# Reshaping an antibody Fv against a Longimonas protein

Our target was a polyhydroxyalkanoic acid system protein from Longimonas: MSTINLSQSHSMGTSGARTAVEKVADQLKQKLGADYHWEDDTLKFDGGGASGTIDVQPEEVRVEIELGMLLSAMKGTVKKQAQGYLDQYLK

Our starting heavy chain (HC) and light chain (LC), each numbered sequentially, were: VH: QVQLQQSGAELVRAGSSVKMSCKASGYTFKYSSDNWVKQRPGQGLEWIGYIDTEDGSPSYNEKFKGKTTLTVDRSSSTAYMQLRSLTSEDAAVYFCARIELRDIWEIRTQKTSWGQGTTLTVSS VL: DIQMTQTTSSLSASLGDRVTISCRASQDVSNFLNWYQQKPDGTVKLLIYYASSLQSGVPSRFSGSGSGTDYSLTISNLEHEDIATYFCQQVASRKATFGGGTKLEIK

This is the structural model for those sequences.
Amino acid sequence: MSTINLSQSHSMGTSGARTAVEKVADQLKQKLGADYHWEDDTLKFDGGGASGTIDVQPEEVRVEIELGMLLSAMKGTVKKQAQGYLDQYLK
Amino acid sequence: QVQLQQSGAELVRAGSSVKMSCKASGYTFKYSSDNWVKQRPGQGLEWIGYIDTEDGSPSYNEKFKGKTTLTVDRSSSTAYMQLRSLTSEDAAVYFCARIELRDIWEIRTQKTSWGQGTTLTVSS
Amino acid sequence: DIQMTQTTSSLSASLGDRVTISCRASQDVSNFLNWYQQKPDGTVKLLIYYASSLQSGVPSRFSGSGSGTDYSLTISNLEHEDIATYFCQQVASRKATFGGGTKLEIK
Repeated sequence: MSTINLSQSHSMGTSGARTAVEKVADQLKQKLGADYHWEDDTLKFDGGGASGTIDVQPEEVRVEIELGMLLSAMKGTVKKQAQGYLDQYLK
Repeated sequence: QVQLQQSGAELVRAGSSVKMSCKASGYTFKYSSDNWVKQRPGQGLEWIGYIDTEDGSPSYNEKFKGKTTLTVDRSSSTAYMQLRSLTSEDAAVYFCARIELRDIWEIRTQKTSWGQGTTLTVSS
Repeated sequence: DIQMTQTTSSLSASLGDRVTISCRASQDVSNFLNWYQQKPDGTVKLLIYYASSLQSGVPSRFSGSGSGTDYSLTISNLEHEDIATYFCQQVASRKATFGGGTKLEIK
């Protein structure tokens, strides 16, 4: 199983959370070469080694990540690091 | 550079179990996994599974689920693979390989080191 | 599963030659493709990762190329130590798979 699911509460409203999520997505673009785009309040990303969605709701962000072989082998660490980014950018 | 030293050749009776080891030494990056590969005589390579060296979480190729158990002992920097209910189809060379990343998000700049292999012979 | 095909199982060449070994995937692997060398004594090492990136310590006479479903390993200025079997591997999907290998012999 190579799917990671995370959620994080926030009090930023949908607009504030979209801004924070876009900062996370920009980090993924720089580090993995991942492209992203918005579909309504859901950010979709694809970096070849990982892909997924970030669904922005008024008080919560939900993240789903599909991992290729390289990151799947370190899935627990990937999950921990991704949660750390959510903690950093969502308040 | 990490070096991987695998345990010696094994001759084991069909129906029994075997546990082989892969000891890491030298400098290693913080993020790594130990991967196991099977090579039957005269054949190619087949991925068995991998284990996260930090939390010991294994993942298996479905073909080997039930046949294999992967573990790590962090205190000795040693990974283990156990094979159970041995048959002649299990006779092979088994490799461990460590994939390392400096940053979990920089998968394009990986390092991979291989052990020398452990030969398993199964007797009837 | 993604099937990896190396149609040439055995290849003969002379010292100093340039050889190219091909690998085809059954579907797009987006450059998540590795090349390995297995020496006659059985030892294995990574040569190329991400289709074209050279592993540290590997001689520059090795290079990788390709995209999509078609990939190649090129060895220039063959040396005796290059006698080996060469495997491709895709790491794009959760279940990595290997090509069948191409054995290189030097006349």

Every structure and effect here came from computer prediction, not from measurement.

## 1. HC D55E and LC S93R

Once HC D55E and LC S93R were adopted, the binder was predicted to bind about as before. In CDR-H2, the longer Glu55 settled against target Gly76, which Asp55 had only brushed. In CDR-L3, Arg93 kept serine's hydrogen bond to target Met69. That bond joined backbone to backbone, which may be why the side chain seemed to matter little. The starting design remained our reference.

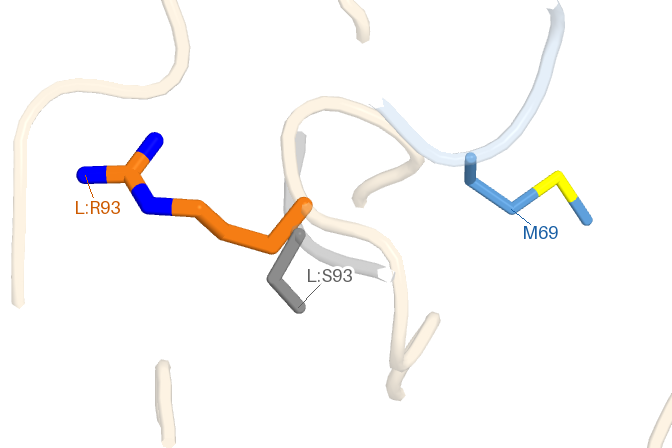
LC S93R beside target Met69, with the old side chain gray, the new one orange and the target blue. Each close-up shows one of several predicted models, with close polar atoms joined by dashes; the text follows the consensus of the predictions, so the two can differ.

## 2. HC D52F and LC V91K

Next came HC D52F with LC V91K, and predicted binding was greatly diminished. HC Asp52 had skirted the target from Ala73 to Thr77, while LC Val91 had rested on Met69 and Leu70. The variant could not be placed on the target reliably, so we had no new contacts to read. A charge against those greasy residues, or a bulky ring in CDR-H2, might have been responsible. We kept the reference.

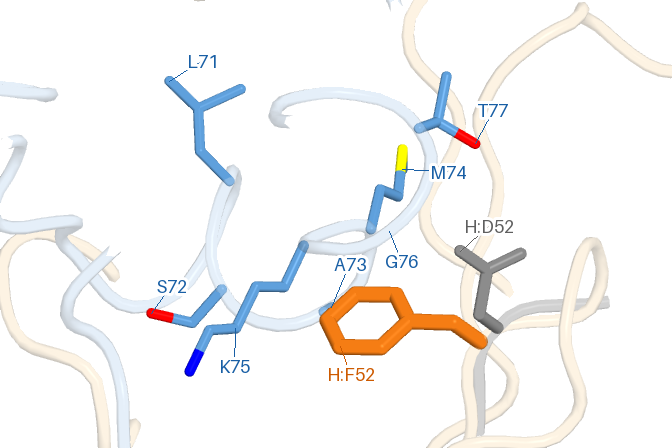
HC D52F laid onto the earlier design's pose, near target residues Leu71 through Thr77.

## 3. HC I107V and LC R94W

Our calculations indicated that HC I107V with LC R94W favored complex formation. In CDR-H3, the smaller Val107 kept target Leu32 and Leu71 and added Leu70, while nearby HC Trp105 gained Leu71. LC Arg94 had touched target Ser2, and tryptophan covered Met1 as well. Both changes plausibly improved nonpolar packing, though we could not divide the credit. This design became the reference.

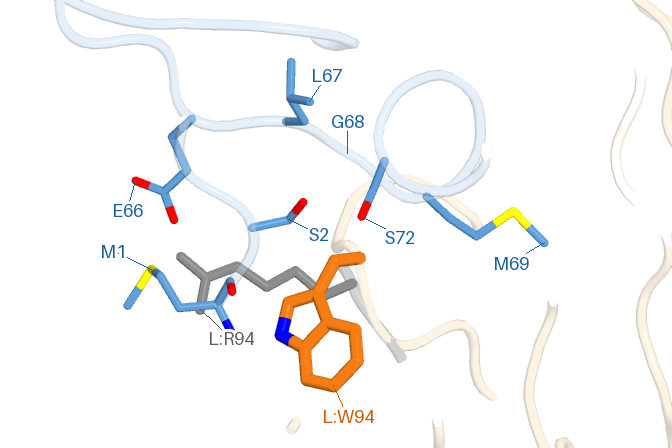
LC R94W with target Met1, Ser2, Glu66 through Met69, and Ser72.

## 4. HC I104L and LC A92K

Taking that reference as the baseline, HC I104L with LC A92K raised predicted affinity. In CDR-H3, Leu104 kept isoleucine's contacts with target Leu71, Met74, Thr77 and Val78, and also reached Gln81. LC Lys92 lay against target Gly48, which alanine had merely grazed, and HC Glu106 picked up target Lys31. Longer reach at either changed site may have helped, and we carried both forward.

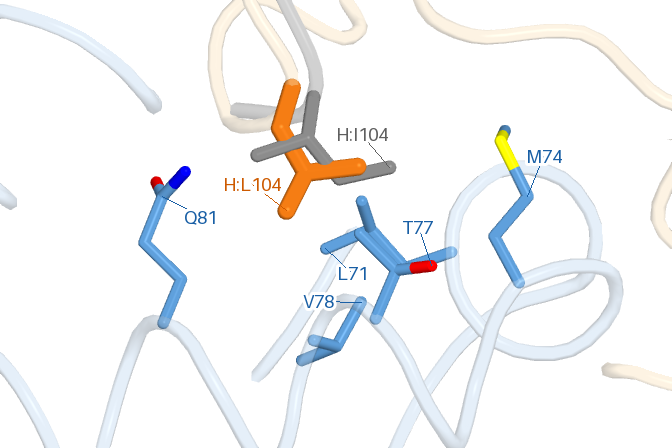
HC I104L among target Leu71, Met74, Thr77, Val78 and Gln81.

## 5. HC D52N, HC L101I and LC S30Y

When HC D52N, HC L101I and LC S30Y were made, the binder was expected to bind better. HC Asp52 had touched target Met74 and hydrogen-bonded to Thr77. Asparagine bonded instead to the backbone of Ser72 and Ala73, and its amide, unlike a carboxylate, can donate hydrogen bonds. HC Ile101 added target Leu70 to leucine's Met74 contact. In CDR-L1, Tyr30 covered target Asp46 and Gly47, where serine had hardly reached Gly48.

The surroundings shifted too. HC Tyr31 bonded to target Thr77, and HC Asn35 and Trp47 met Met69, while the losses included a salt bridge from HC Asp103 to target Lys31. All three changes entered the reference.

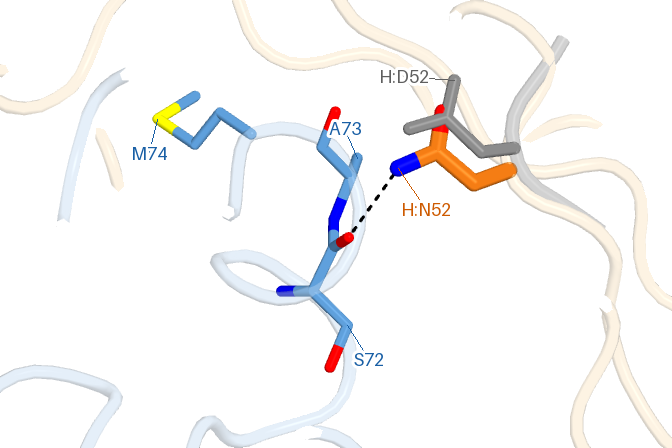
HC D52N near target Ser72, Ala73 and Met74, with the old binder laid onto the new pose.

## 6. HC I101L and HC L104V

With HC I101L and L104V adopted, the modelled binder held the target far more loosely. Back at leucine, HC position 101 lost its packing against target Leu70 and Met74. The shorter HC Val104 touched Met74 and Thr77 but gave up Leu71 and Gln81. Hydrogen bonds from HC Tyr31 and Asn52 also disappeared. Hydrophobic character alone was apparently not enough here, and shape counted too. The reference stood.

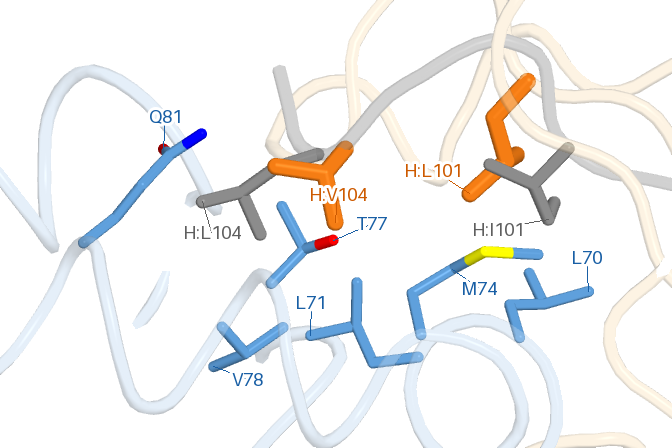
HC L104V and I101L with target Leu70, Leu71, Met74, Thr77, Val78 and Gln81.

## 7. HC R108M and LC W94V

For the mutant with HC R108M and LC W94V, computed binding was diminished. At the far end of the CDR-H3 contacts, Arg108 had leaned on target Leu32 and hydrogen-bonded to the Lys31 backbone. Methionine kept the packing but had no side-chain donor for the bond. LC Val94 touched target Gly68 instead of Met1. Either loss could have mattered, and we kept neither change.

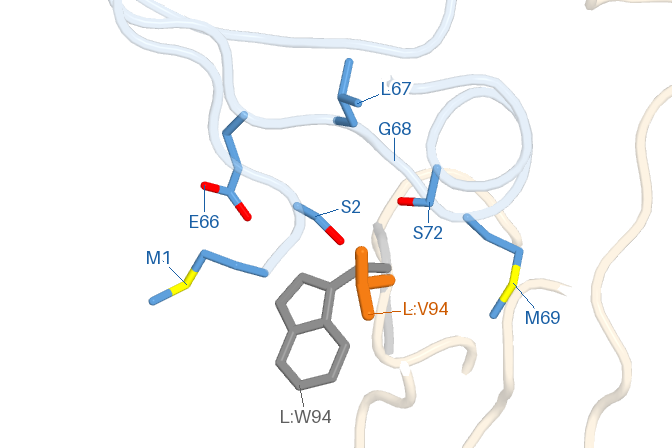
LC W94V with target Met1, Ser2, Glu66 through Met69, and Ser72.

## 8. HC I101L, LC K92A and LC W94R

Our calculations indicated that three returns to starting residues, HC I101L, LC K92A and LC W94R, strongly disfavored the complex. HC Leu101 kept target Leu70 and Met74 this time. In the reference, LC Lys92 formed a salt bridge with target Asp46, which alanine could not. LC Arg94 traded target Met1 for a bridge to Glu66, and HC Leu104 and Trp105 lost Leu71 and Tyr85, respectively. The new charge pair apparently did not repay those losses, so the reference stayed.

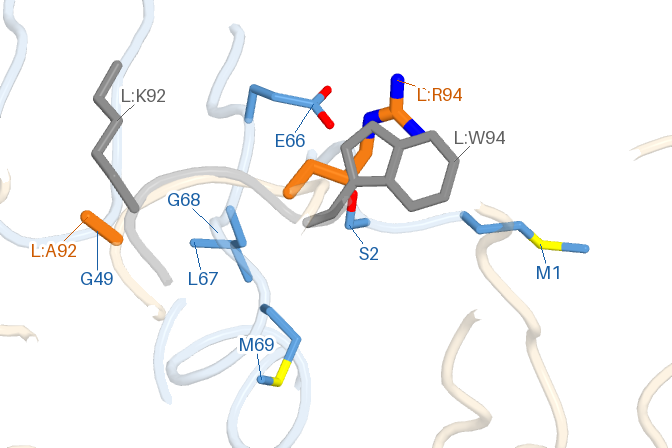
LC W94R and K92A with target Met1, Ser2, Gly49 and Glu66 through Met69.

## 9. HC D103G and LC F32Y

Against the reference, HC D103G with LC F32Y left predicted affinity near baseline. HC position 103 only skimmed target Met74 with either residue. In CDR-L1, Tyr32 lay on target Gly48, Gly49 and Leu70, just as phenylalanine had. Glycines leave the backbone exposed to a flat ring, and the extra hydroxyl seemed to be tolerated. Neither change was carried forward.

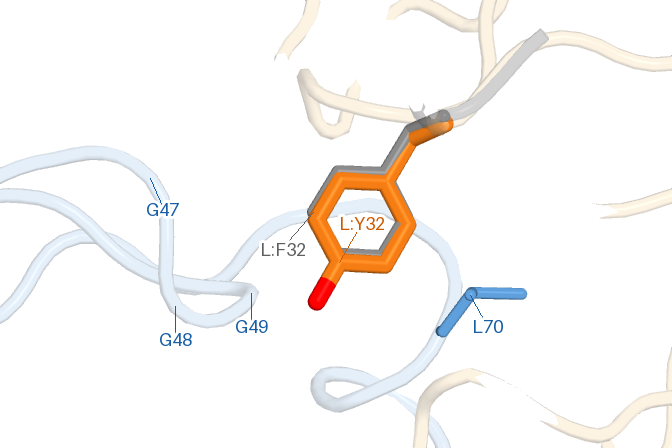
LC F32Y against target Gly47, Gly48, Gly49 and Leu70.

## 10. HC R108S and LC Y30H

If we made HC R108S and LC Y30H, binding was expected to be much worse. HC Ser108 had no lasting contact to replace arginine's hold on target Lys31 and Leu32. The smaller LC His30 kept target Gly47 but lost Asp46. HC Trp105 also slipped off target Leu28 and Gln81, although LC Trp94 gained Glu66. Shorter side chains may have loosened both regions, and we stayed with the reference.

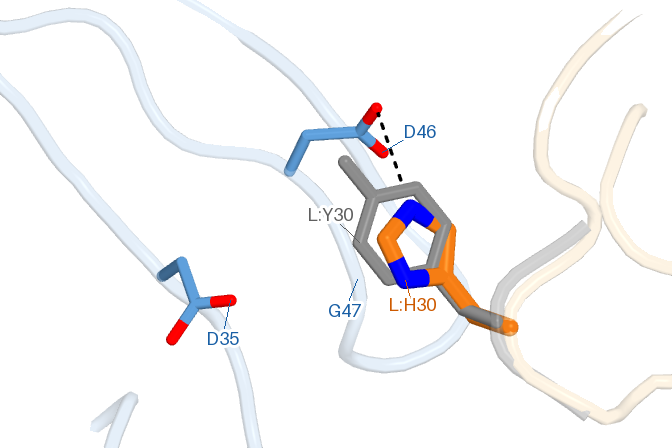
LC Y30H near target Asp35, Asp46 and Gly47.

## 11. HC N35I, HC Y50L and HC R108Y

Once HC N35I, Y50L and R108Y were in place, predicted binding was far looser. HC Ile35 touched target Met69 as asparagine had. In CDR-H2, Leu50 retained packing on target Met69 and Ser72 but lacked tyrosine's hydrogen bonds to Ser2 and Ser72. HC Tyr108 bonded to the target backbone at Leu32 instead of Lys31. The lost polar contacts offered one plausible explanation. The reference was unchanged.

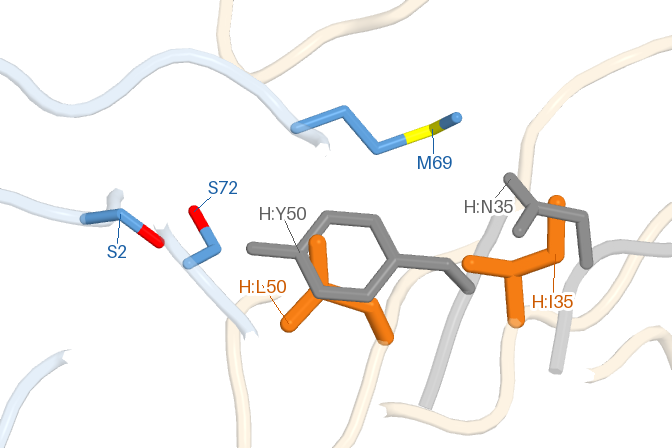
HC Y50L and N35I with target Ser2, Met69 and Ser72.

## 12. HC S33Q and LC F32L

In the mutant carrying HC S33Q and LC F32L, modelled binding was sharply diminished. In CDR-H1, where serine had made little contact, Gln33 hydrogen-bonded to target Ser72 and the Met69 backbone. But LC Leu32 kept only target Gly48, losing Gly49 and Leu70, and HC Arg108 left target Leu32. The missing ring may have outweighed the new bonds, or glutamine may have crowded its site. We kept the reference.

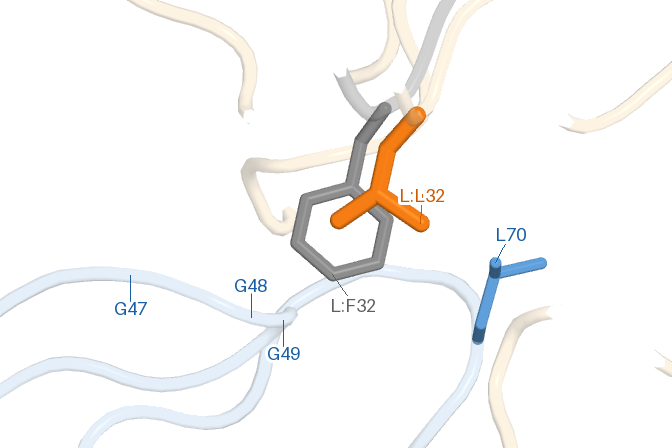
LC F32L beside target Gly47, Gly48, Gly49 and Leu70.

## 13. HC R108Y and LC W94D

By our calculations, HC R108Y with LC W94D strongly disfavored complex formation. HC Tyr108 lost the bond to target Lys31, yet rested on Leu32 and bonded to the backbone there and at Gly33. LC Asp94 still touched target Met1, so these local contacts did not readily explain the drop. Repulsion from target Glu66 was possible, and elsewhere HC Tyr50 lost its bond to Ser2 and HC Leu104 left Leu71. Neither change was retained.

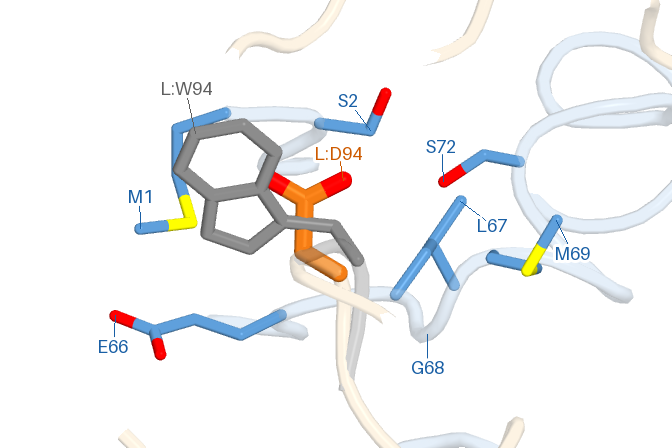
LC W94D with target Met1, Ser2, Glu66 through Met69, and Ser72.

## 14. HC Y50N, HC I99L and LC K92G

Relative to the reference, HC Y50N, HC I99L and LC K92G greatly lowered predicted affinity. HC Asn50 hardly reached target Met69 and Ser72 and made neither of tyrosine's hydrogen bonds, suggesting that polarity without reach was insufficient. LC Gly92 gave up the salt bridge to target Asp46. HC Leu99 added target Leu70 to its Met69 contact, but that did not rescue the design. The reference held.

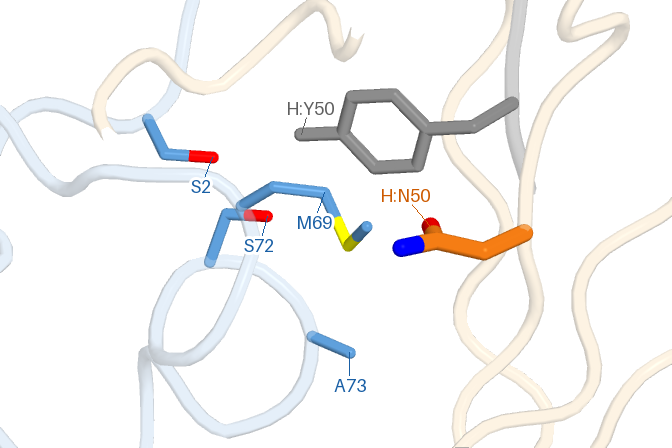
HC Y50N near target Ser2, Met69, Ser72 and Ala73.

## 15. HC R108E and LC W94F

When HC R108E and LC W94F were made, the binder was expected to bind much worse. HC Glu108 found no stable partner, consistent with a carboxylate being unable to donate to a backbone carbonyl. LC Phe94 preserved the contact with target Met1, but HC Tyr50 lost its bond to Ser72 and HC Leu104 left Leu71. Position 108 was the likelier suspect, though not isolated, and we kept the reference.

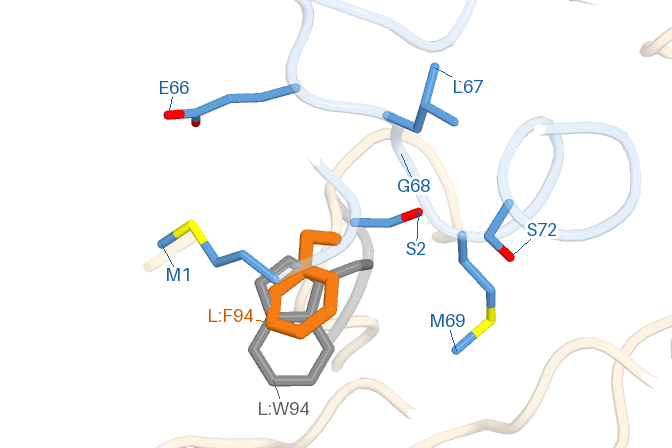
LC W94F with target Met1, Ser2, Glu66 through Met69, and Ser72.

## What the target wanted

So our best was design 5, with a confidently modelled interface and far better predicted binding than the start. It carried HC D52N, L101I, I104L and I107V, plus LC S30Y, A92K and R94W: VH: QVQLQQSGAELVRAGSSVKMSCKASGYTFKYSSDNWVKQRPGQGLEWIGYINTEDGSPSYNEKFKGKTTLTVDRSSSTAYMQLRSLTSEDAAVYFCARIEIRDLWEVRTQKTSWGQGTTLTVSS VL: DIQMTQTTSSLSASLGDRVTISCRASQDVYNFLNWYQQKPDGTVKLLIYYASSLQSGVPSRFSGSGSGTDYSLTISNLEHEDIATYFCQQVKSWKATFGGGTKLEIK

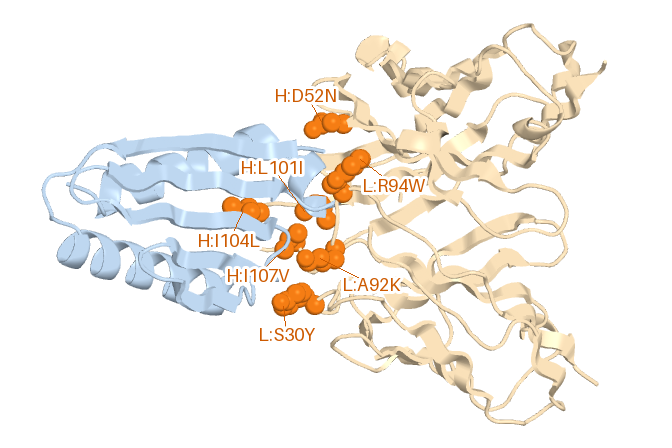
The final complex, with the target pale blue, the binder pale orange and side chains that differ from the start as orange spheres.

Every design combined changes, so these lessons remained inferences. At the center, the predictions favored well-fitted hydrophobic side chains on target Met69, Leu70, Leu71 and Met74: HC Ile99, Ile101, Leu104 and Val107, with LC Val91. Beside them, HC Trp105 covered the target's helical residues Leu28, Lys31, Leu32, Gln81 and Tyr85.

Around that center, they favored hydrogen bonds from HC Tyr31 to target Thr77, HC Tyr50 to Ser2 and Ser72, HC Asn52 to the Ser72 and Ala73 backbone, and HC Arg108 to the Lys31 backbone. On the LC, they favored Tyr30 and an aromatic residue at 32 over the target's glycine-rich loop, Lys92 opposite Asp46, and Trp94 on Met1.

As for what to avoid, predicted binding fell in every design that replaced HC Arg108, HC Tyr50, LC Lys92 or LC Trp94. It also fell in those that shortened HC Leu104, returned HC 101 to leucine, removed the ring at LC 32, or paired a charge at LC 91 with bulk at HC 52. HC 55, HC 103 and the LC 93 side chain appeared more forgiving.